Designing an antibody Fv against a cupin 2 conserved barrel domain-containing protein

The target is a cupin 2 conserved barrel domain-containing protein from the Terrabacteria group: MKLYEQHLFDGIGYQKLFHYNAWRVAILNYIDELDCDNITHFQAHLNTDEAFVLLEGEAIIFFLNEDQSIEAVSLQKNVVLNVKKGVYHNHTLSKDAKLLIIENEDTCDENSPHYELSLEQRAFIIKHKVG

The starting Fv, numbered sequentially along each chain, is: VH: EVQLVQSGAEVKKPGSSVKVSCKASGGDFSYNVISWVRQAPGQGLEWMGAILAILGATNYAQKFQGRVTITADESTSTAYMELSSLRSEDTAVYYCARLITPNVKDDYWGQGTLVTVSS VL: NFMLTQPHSVSESPGKTVTISCTRSSGNIDYYAIQWYQQRPGSAPTTVIYENTKRPSGVPDRFSGSIDSSSNSASLTISGLKTEDEADYYCQSHDSSGDTQIFGGGTKLTVL

Structure prediction before any mutation:
Amino acid sequence: MKLYEQHLFDGIGYQKLFHYNAWRVAILNYIDELDCDNITHFQAHLNTDEAFVLLEGEAIIFFLNEDQSIEAVSLQKNVVLNVKKGVYHNHTLSKDAKLLIIENEDTCDENSPHYELSLEQRAFIIKHKVG
Amino acid sequence: EVQLVQSGAEVKKPGSSVKVSCKASGGDFSYNVISWVRQAPGQGLEWMGAILAILGATNYAQKFQGRVTITADESTSTAYMELSSLRSEDTAVYYCARLITPNVKDDYWGQGTLVTVSS
Amino acid sequence: NFMLTQPHSVSESPGKTVTISCTRSSGNIDYYAIQWYQQRPGSAPTTVIYENTKRPSGVPDRFSGSIDSSSNSASLTISGLKTEDEADYYCQSHDSSGDTQIFGGGTKLTVL
């Protein structure tokens, strides 16, 4: 009987580490698509909340409000931020950032619609460079 | 305080092109979206398109797609709107503006540029 | 795309109140804020109402805005009319992408 697992990910972007029943744990590291200049859309997960913990570096999560304004939240190291299901969001990371992510294991493109950003919404986001 | 100052009035022939300039002062031009809005004599306001200067990203109203080109020069804080294949129906006052949006709570308008298209 | 529909003209006497309507053809008006612009002859438009109900600094409080979700419409109300209020008034909103800006056809206000 195996008592535990250890997981490490120092690569680029998103990596699922493991799952149990409904939930999975992943690491998100920097990838160029997460530079604020390159963010063109938000995503909502219809079937899950998504919890984030900043482990290293700096990160900002952006939220789409009902009036189409954007709210920016700087993550605090080791503080859990839980994004509610159905909330359109994205994030920008510093190059040294590492995030822990927990969400439902069945999360996929089919249950995660996109919202395409306007020029003004992109203008707001590009002012939030971390790093 | 932001100010938008446009180039002067122009008289053009059908089939030619016009390029109107819009110089910004007193603001952060690179991170602003500048829109172009026109108004034909006795008619309403019509949005033509916009540019985000730092990215060079544009969006055009479908009516003008293929005829309008919007550009920006960050070094001079100047946006440009070029309208090609001019017709008499393109006679209008052309405005540049920063419009109010969900994240932008104040607007600024240029003084307008009259473009007259006549044979 | 969507349309914003305004009456072509309205008129009223000084000291009275006028209301200008603006109906949005599609998309819930609760999520797409309405701006109102005043334009005098020979001048660029100026904002009198933004975000449905808010007045920019310097706009008198006799200008007010409202929305009605059931009719998917907005209203500009001007009380205590003055002759200087004689102008064209445009409502404006954006589409779901936020890029396309749409203006109403405009309302000519005459103060008699």
């Amino acid at each position: 009987m195996k008592l535990y697992e250890q997981h490490l990910f120092d690569g680029i972007g998103y990596q699922k580490l493991f799952h149990y029943n409904a939930w999975r744990v992943a690491i998100l590291n920097y990838i160029d698509e997460l530079d604020c200049d390159n963010i063109t859309h938000f995503q909502a997960h219809l079937n899950t909340d998504e919890a984030f913990v900043l482990l290293e570096g700096e990160a900002i999560i952006f939220f789409l409000n009902e009036d189409q304004s954007i709210e920016a939240v700087s993550l605090q190291k080791n503080v859990v931020l839980n994004v509610k299901k159905g909330v359109y969001h994205n994030h920008t990371l510093s190059k040294d950032a590492k995030l822990l992510i927990i969400e439902n294991e069945d999360t996929c493109d089919e249950n995660s619609p996109h919202y395409e950003l306007s020029l003004e919404q992109r203008a707001f986001i590009i002012k939030h460079k971390v790093g | 305080e932001v100010q938008l100052v446009q180039s002067g009035a122009e008289v053009k022939k059908p089939g030619s092109s016009v390029k109107v300039s819009c110089k910004a002062s007193g603001g952060d031009f690179s991170y602003n979206v500048i829109s172009w809005v026109r108004q034909a004599p006795g008619q309403g306001l019509e949005w033509m398109g916009a540019i985000l200067a730092i990215l060079g990203a544009t969006n055009y109203a479908q009516k003008f797609q293929g005829r309008v080109t919007i550009t920006a020069d960050e070094s001079t804080s100047t946006a440009y709107m070029e309208l090609s294949s001019l017709r008499s129906e393109d006679t209008a006052v052309y405005y540049c503006a920063r419009l109010i949006t969900p994240n932008v709570k104040d607007d600024y308008w240029g003084q307008g540029t009259l473009v007259t298209v006549s044979s | 795309n969507f349309m914003l529909t305004q009456p072509h003209s309205v008129s009223e006497s000084p000291g009275k109140t006028v209301t200008i309507s603006c109906t949005r053809s599609s998309g819930n008006i609760d999520y797409y804020a309405i701006q109102w612009y005043q334009q005098r002859p020979g001048s660029a438009p100026t904002t009198v109402i933004y975000e449905n109900t808010k007045r920019p600094s310097g706009v008198p409080d006799r200008f007010s805005g409202s929305i009605d979700s059931s009719s998917n419409s907005a209203s500009l109300t001007i009380s205590g009319l003055k002759t200087e209020d004689e102008a064209d008034y445009y409502c404006q909103s954006h589409d779901s992408s936020g890029d396309t800006q749409i203006f109403g056809g405009g309302t000519k206000l005459t103060v008699l």

The structures and binding effects described here may be plausible, but all are computed and none is measured.

The first design changes Y to P at VH position 31, S to N at VL position 96 and S to K at VL position 97. The tyrosine rests against target I126 and K127, while both serines only graze the target. The ranking is essentially unchanged, so the start remains the running best. VH P31 keeps only the K127 contact, VL N96 stays peripheral and VL K97 finds no steady partner, suggesting some tolerance at these positions.

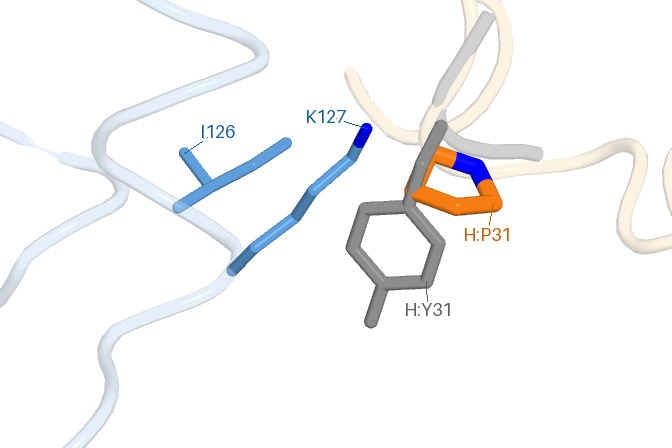
Y to P at VH position 31, with the old side chain gray, the new one orange and target I126 and K127 blue. Dashes in these pictures mark polar contacts in a single prediction; the discussion ignores those that don't recur across predictions.

The second design changes L to Y at VH position 55 and N to G at VH position 103. The leucine touches target I126. The asparagine, in CDR-H3, lies against target S69 and F124 and hydrogen-bonds to the backbone of I70. This design ranks far lower, and its placement is too uncertain to read contacts from. Losing the asparagine side chain is a plausible cause, but so is crowding by the tyrosine.

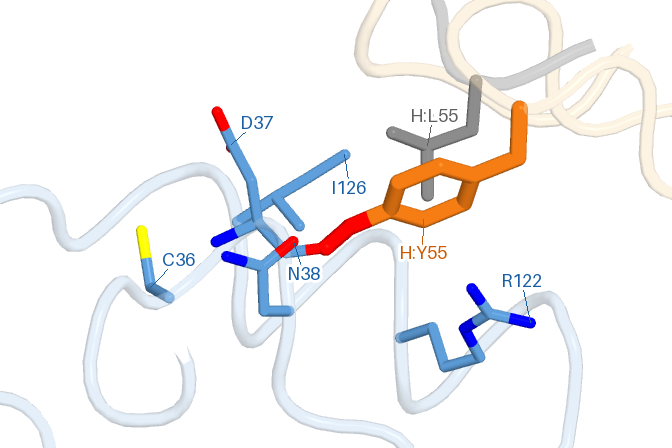
L to Y at VH position 55, with target D37, R122 and I126.

The third design changes T to V at VH position 101, Y to N at VL position 31 and Y to F at VL position 32. The old residues contact target E120, E66 and Q68, respectively. It comes out ahead in the prediction and becomes the running best. Each new residue keeps the same partner, so contacts do not explain the gain. Valine and phenylalanine each remove a hydroxyl that may be costly to bury.

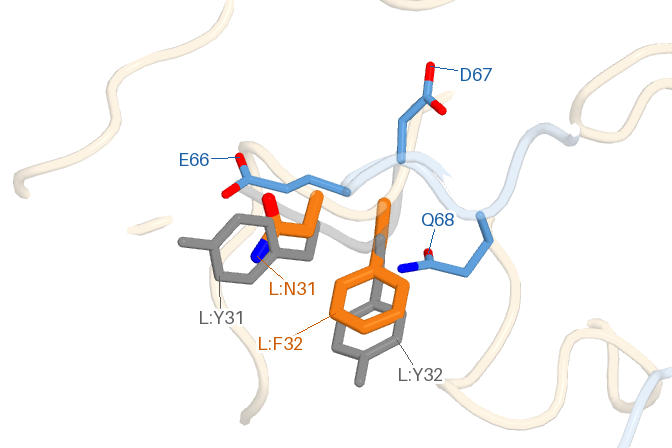
Y to N at VL position 31 and Y to F at VL position 32, with target E66, D67 and Q68.

Next come T to W at VH position 58, N to H at VL position 31 and D to R at VL position 99. The threonine brushes target L119, the asparagine touches E66, and the aspartate lies against S118 and L119, hydrogen-bonding to the latter's backbone. The design ranks about level and is not kept. VH W58 and VL H31 keep the old contacts, but VL R99 loses the hydrogen bond. New packing of VH L52 against target L119 and VH L55 against R122 may compensate.

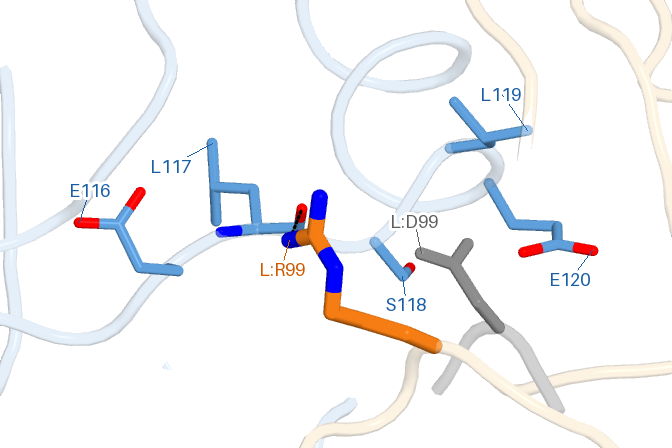
D to R at VL position 99, with target residues E116 through E120.

The fifth design alters CDR-L3, with H to F at VL position 94 and S to G at VL position 97. The histidine makes only glancing contact with target D67 and Q68, as does the serine with Y115 and S118. It ranks higher, and both replacements carry forward. VL F94 packs against target Q68 and the VL G97 backbone hydrogen-bonds to S118, although VH L52 loses its contact with R122. Either the less polar ring or glycine's flexibility could help the loop settle.

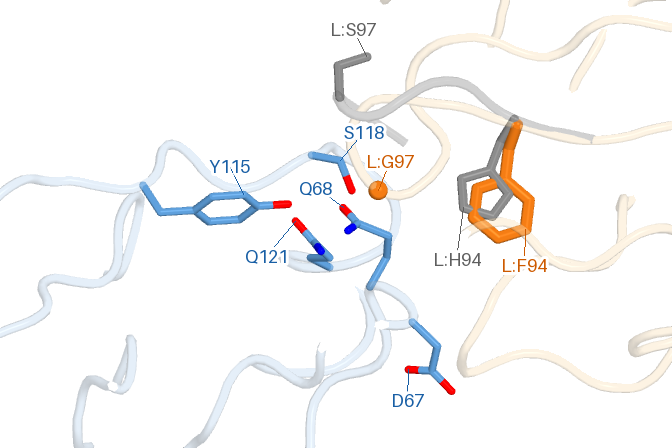
H to F at VL position 94 and S to G at VL position 97, with target Q68 and S118 and the old binder overlaid on the new pose.

The sixth design makes three VH replacements: I to L at position 34, I to K at position 54 and A to K at position 57. VH I34 has no steady target contact, while I54 and A57, in CDR-H2, skim target I126 and L119, respectively. The prediction puts it ahead, making it the running best. VH K54 now packs against target I126, while VH K57 stays marginal and L34 still has no steady contact. Elsewhere, VH N32 hydrogen-bonds to target K127 and VH L52 contacts L119 and R122. The gain may reflect a closer fit along this target helix, with lysine's long hydrocarbon stem supplying some packing.

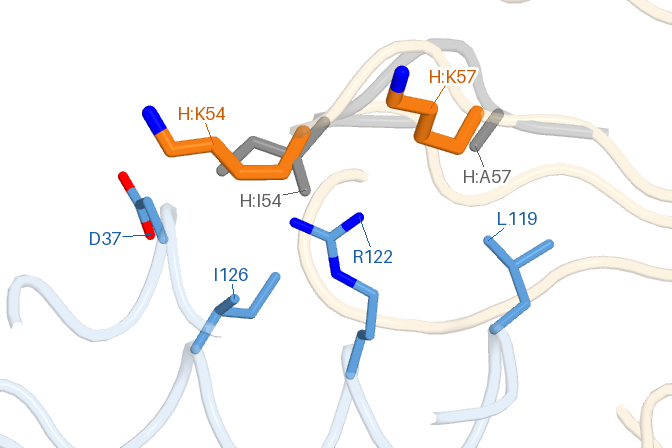
I to K at VH position 54 and A to K at VH position 57, with target D37, L119, R122 and I126.

The seventh design pairs N to Y at VH position 103 with N to F at VL position 31. VH N103 touches target S69, I70 and F124 and bonds to the I70 backbone. VL N31 touches E66 and bonds through its backbone to Q68. The pair ranks lower. The tyrosine preserves its predecessor's contacts and VL F31 still meets E66, but the Q68 bond disappears, as does the one from VH N32 to target K127. The larger rings may shift the Fv.

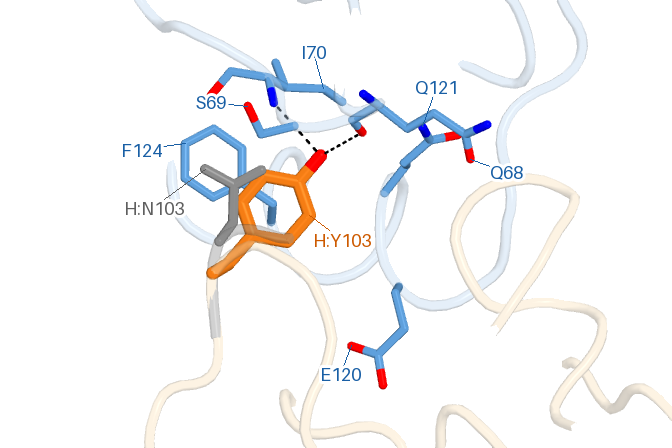
N to Y at VH position 103, with target S69, I70 and F124.

The eighth design changes N to W at VH position 59 and G to N at VL position 98, where the old residues lightly touch target L119 and S118, respectively. It comes out behind the running best. Neither new residue finds a steady partner, and VL N31 and G97 lose their backbone hydrogen bonds to target Q68. Although VL F94 gains packing, the added bulk seems to disturb neighboring loops.

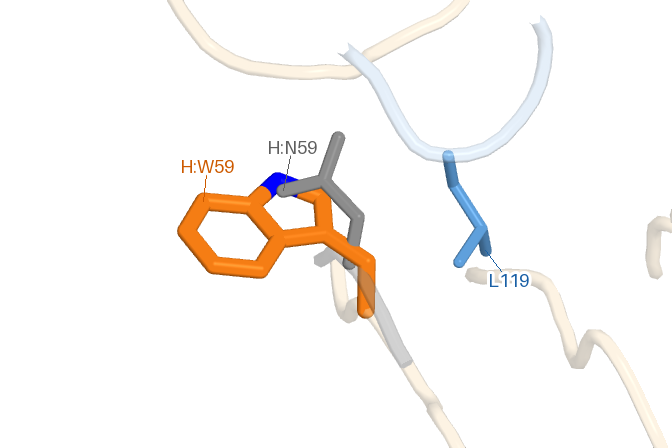
N to W at VH position 59, with target L119.

The ninth design combines V to H at VH position 101, N to W at VH position 103 and S to H at VL position 96. The valine contacts target E120, the asparagine holds the I70 backbone, and the serine grazes Q68 and S118. The combination ranks lower. VH H101 still meets E120, and VL H96 engages Y115 and E116. VH W103 spreads over more of the target but bonds to the backbone of E120 instead of I70, while VH P102 loses Q68. Broader contact apparently does not make up for the disturbed fit.

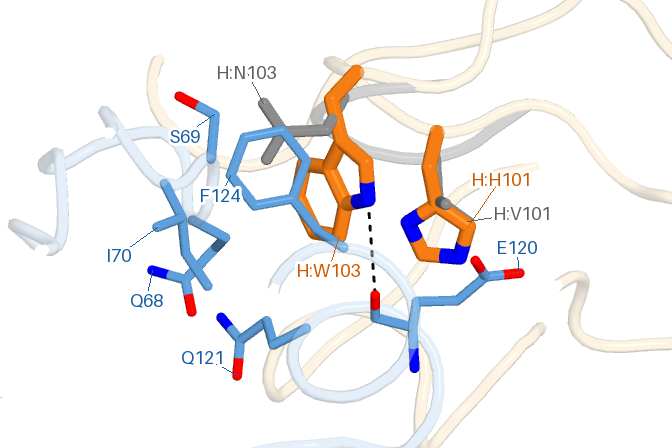
V to H at VH position 101 and N to W at VH position 103, with target I70, E120 and F124.

The tenth design changes Y to Q at VH position 31, A to M at VH position 50 and D to Y at VL position 99. The old tyrosine covers target I126 and K127, the alanine just reaches L119, and the aspartate bonds to the L119 backbone. It falls far behind in the prediction, with no reliable binding geometry. Larger side chains converging on L119 may leave too little room, though no single replacement can be blamed.

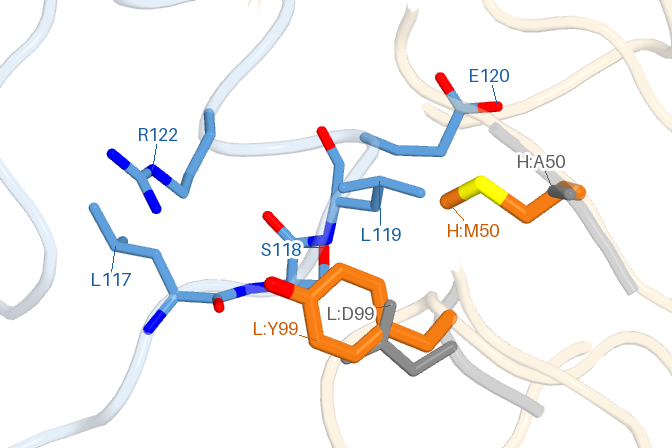
D to Y at VL position 99 and A to M at VH position 50, overlaid on the earlier design's pose, with target S118, L119 and E120.

The eleventh design changes V to M at VH position 101, G to S at VL position 97 and D to S at VL position 99. The valine touches target E120, the glycine backbone bonds to Q68 and S118, and the aspartate bonds to L119. This design ranks lower. VH M101 retains E120, but neither serine holds a steady contact, so a loosened CDR-L3 is a likely reason.

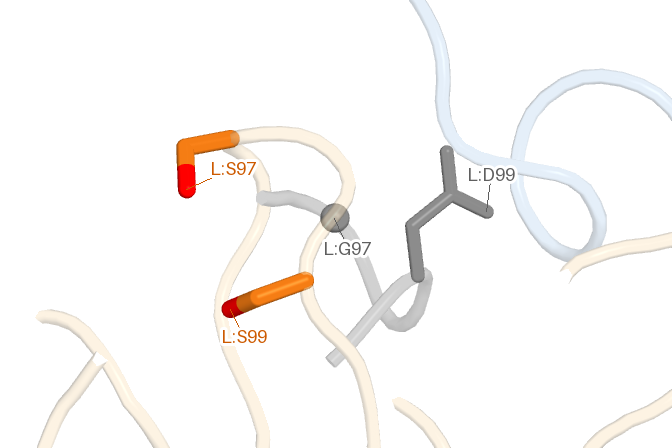
G to S at VL position 97 and D to S at VL position 99, with the old binder overlaid on the new pose.

The twelfth design restores starting residues: L to I at VH position 34, N to Y at VL position 31 and G to S at VL position 97. The leucine has no steady partner, whereas both VL residues bond through their backbones to target Q68, and the glycine also to S118. The result is roughly a tie, and the running best stands. VL Y31 keeps the E66 contact and VL S97 only skims the target. Those backbone bonds vanish and so appear dispensable, hinting that the earlier gains owe more to the accompanying replacements.

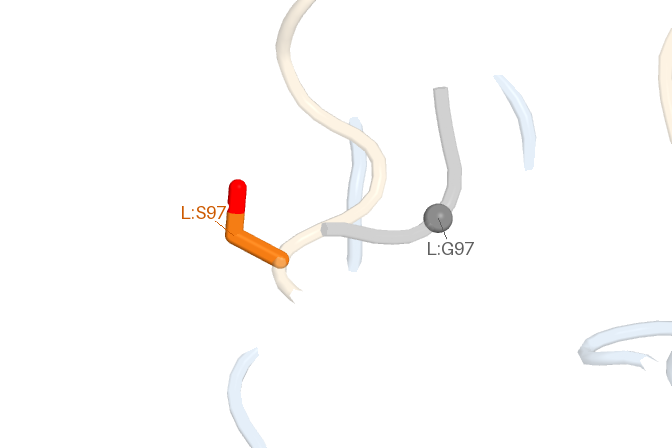
G to S at VL position 97, with the old binder overlaid on the new pose.

The thirteenth design changes K to F at VH position 54 and N to W at VH position 103. The lysine lies against target I126, and the asparagine against S69, I70 and F124. It comes out behind. VH F54 keeps I126 and adds D37, while the tryptophan again trades the I70 bond for one to E120, and VH P102 again loses Q68. The recurring pattern casts suspicion on the tryptophan.

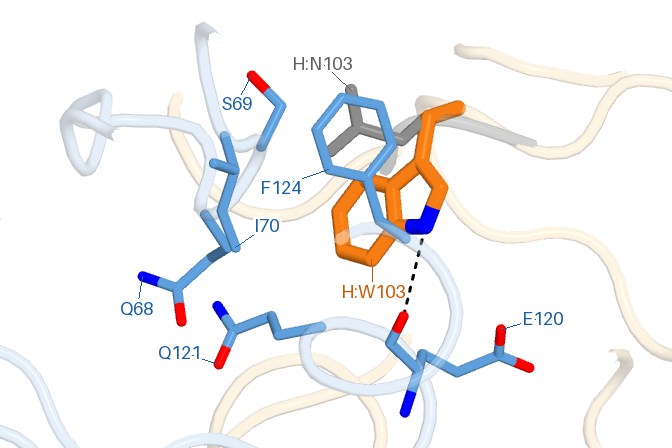
N to W at VH position 103, with target Q68, I70, E120 and F124.

The fourteenth design changes I to Y at VH position 51, N to L at VH position 103 and S to L at VL position 96. The isoleucine grazes target L119, the serine grazes Q68 and S118, and the asparagine bonds to I70. It ranks far lower. VH Y51 and VL L96 remain marginal, and VH L103 fills the asparagine's site without its hydrogen bond. An unsatisfied target backbone group may be costly, as may the lost contacts of VH N32 and L52 with the helix.

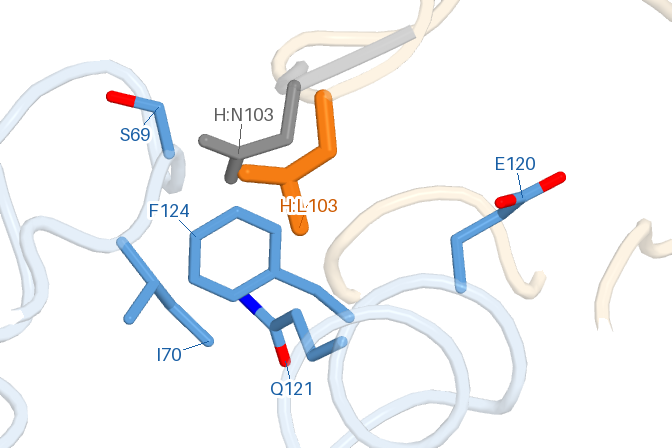
N to L at VH position 103, with target S69, I70, Q121 and F124.

The overall best is the sixth design, which includes the replacements of the third and fifth and ranks far higher than the start in predicted binding: VH: EVQLVQSGAEVKKPGSSVKVSCKASGGDFSYNVLSWVRQAPGQGLEWMGAILAKLGKTNYAQKFQGRVTITADESTSTAYMELSSLRSEDTAVYYCARLIVPNVKDDYWGQGTLVTVSS VL: NFMLTQPHSVSESPGKTVTISCTRSSGNIDNFAIQWYQQRPGSAPTTVIYENTKRPSGVPDRFSGSIDSSSNSASLTISGLKTEDEADYYCQSFDSGGDTQIFGGGTKLTVL

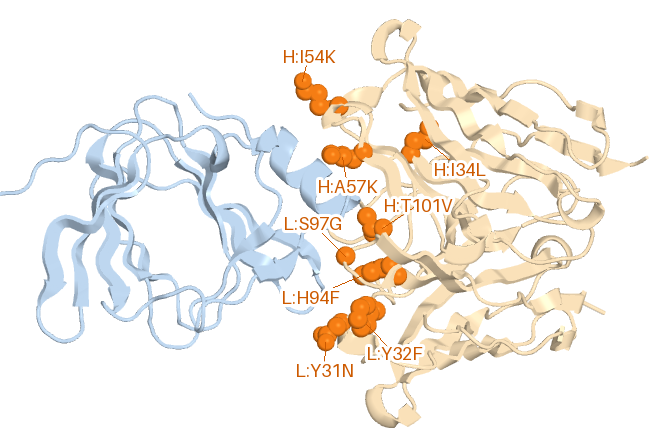
The whole final complex, with the target pale blue, the binder pale orange and side chains that differ from the start as orange spheres.

The predictions favor a binder that spans the target's L119 to K127 helix and its E66 to I70 segment. Along the helix, they favor nonpolar packing from VH Y31, V33, L52, L55 and V101, joined by K54 and a hydrogen bond from N32. Around target Q68 they favor the rings of VH P102 and VL F32, and possibly VL F94, while VL position 31 accepts several side chains.

At VH position 103, the preference appears to be a compact, polar asparagine that bonds to the target I70 backbone. Every design replacing it ranks lower, though always with other replacements present. Aspartate at VL position 99 suits the backbone at the helix's start, although a design with arginine there holds level. The predictions discourage glycine, leucine or large aromatics at VH position 103, added bulk at VH positions 50, 51 and 59 near target L119, and giving up the hydrogen bonds of VL positions 97 and 99 together, with each warning inferred from combined replacements.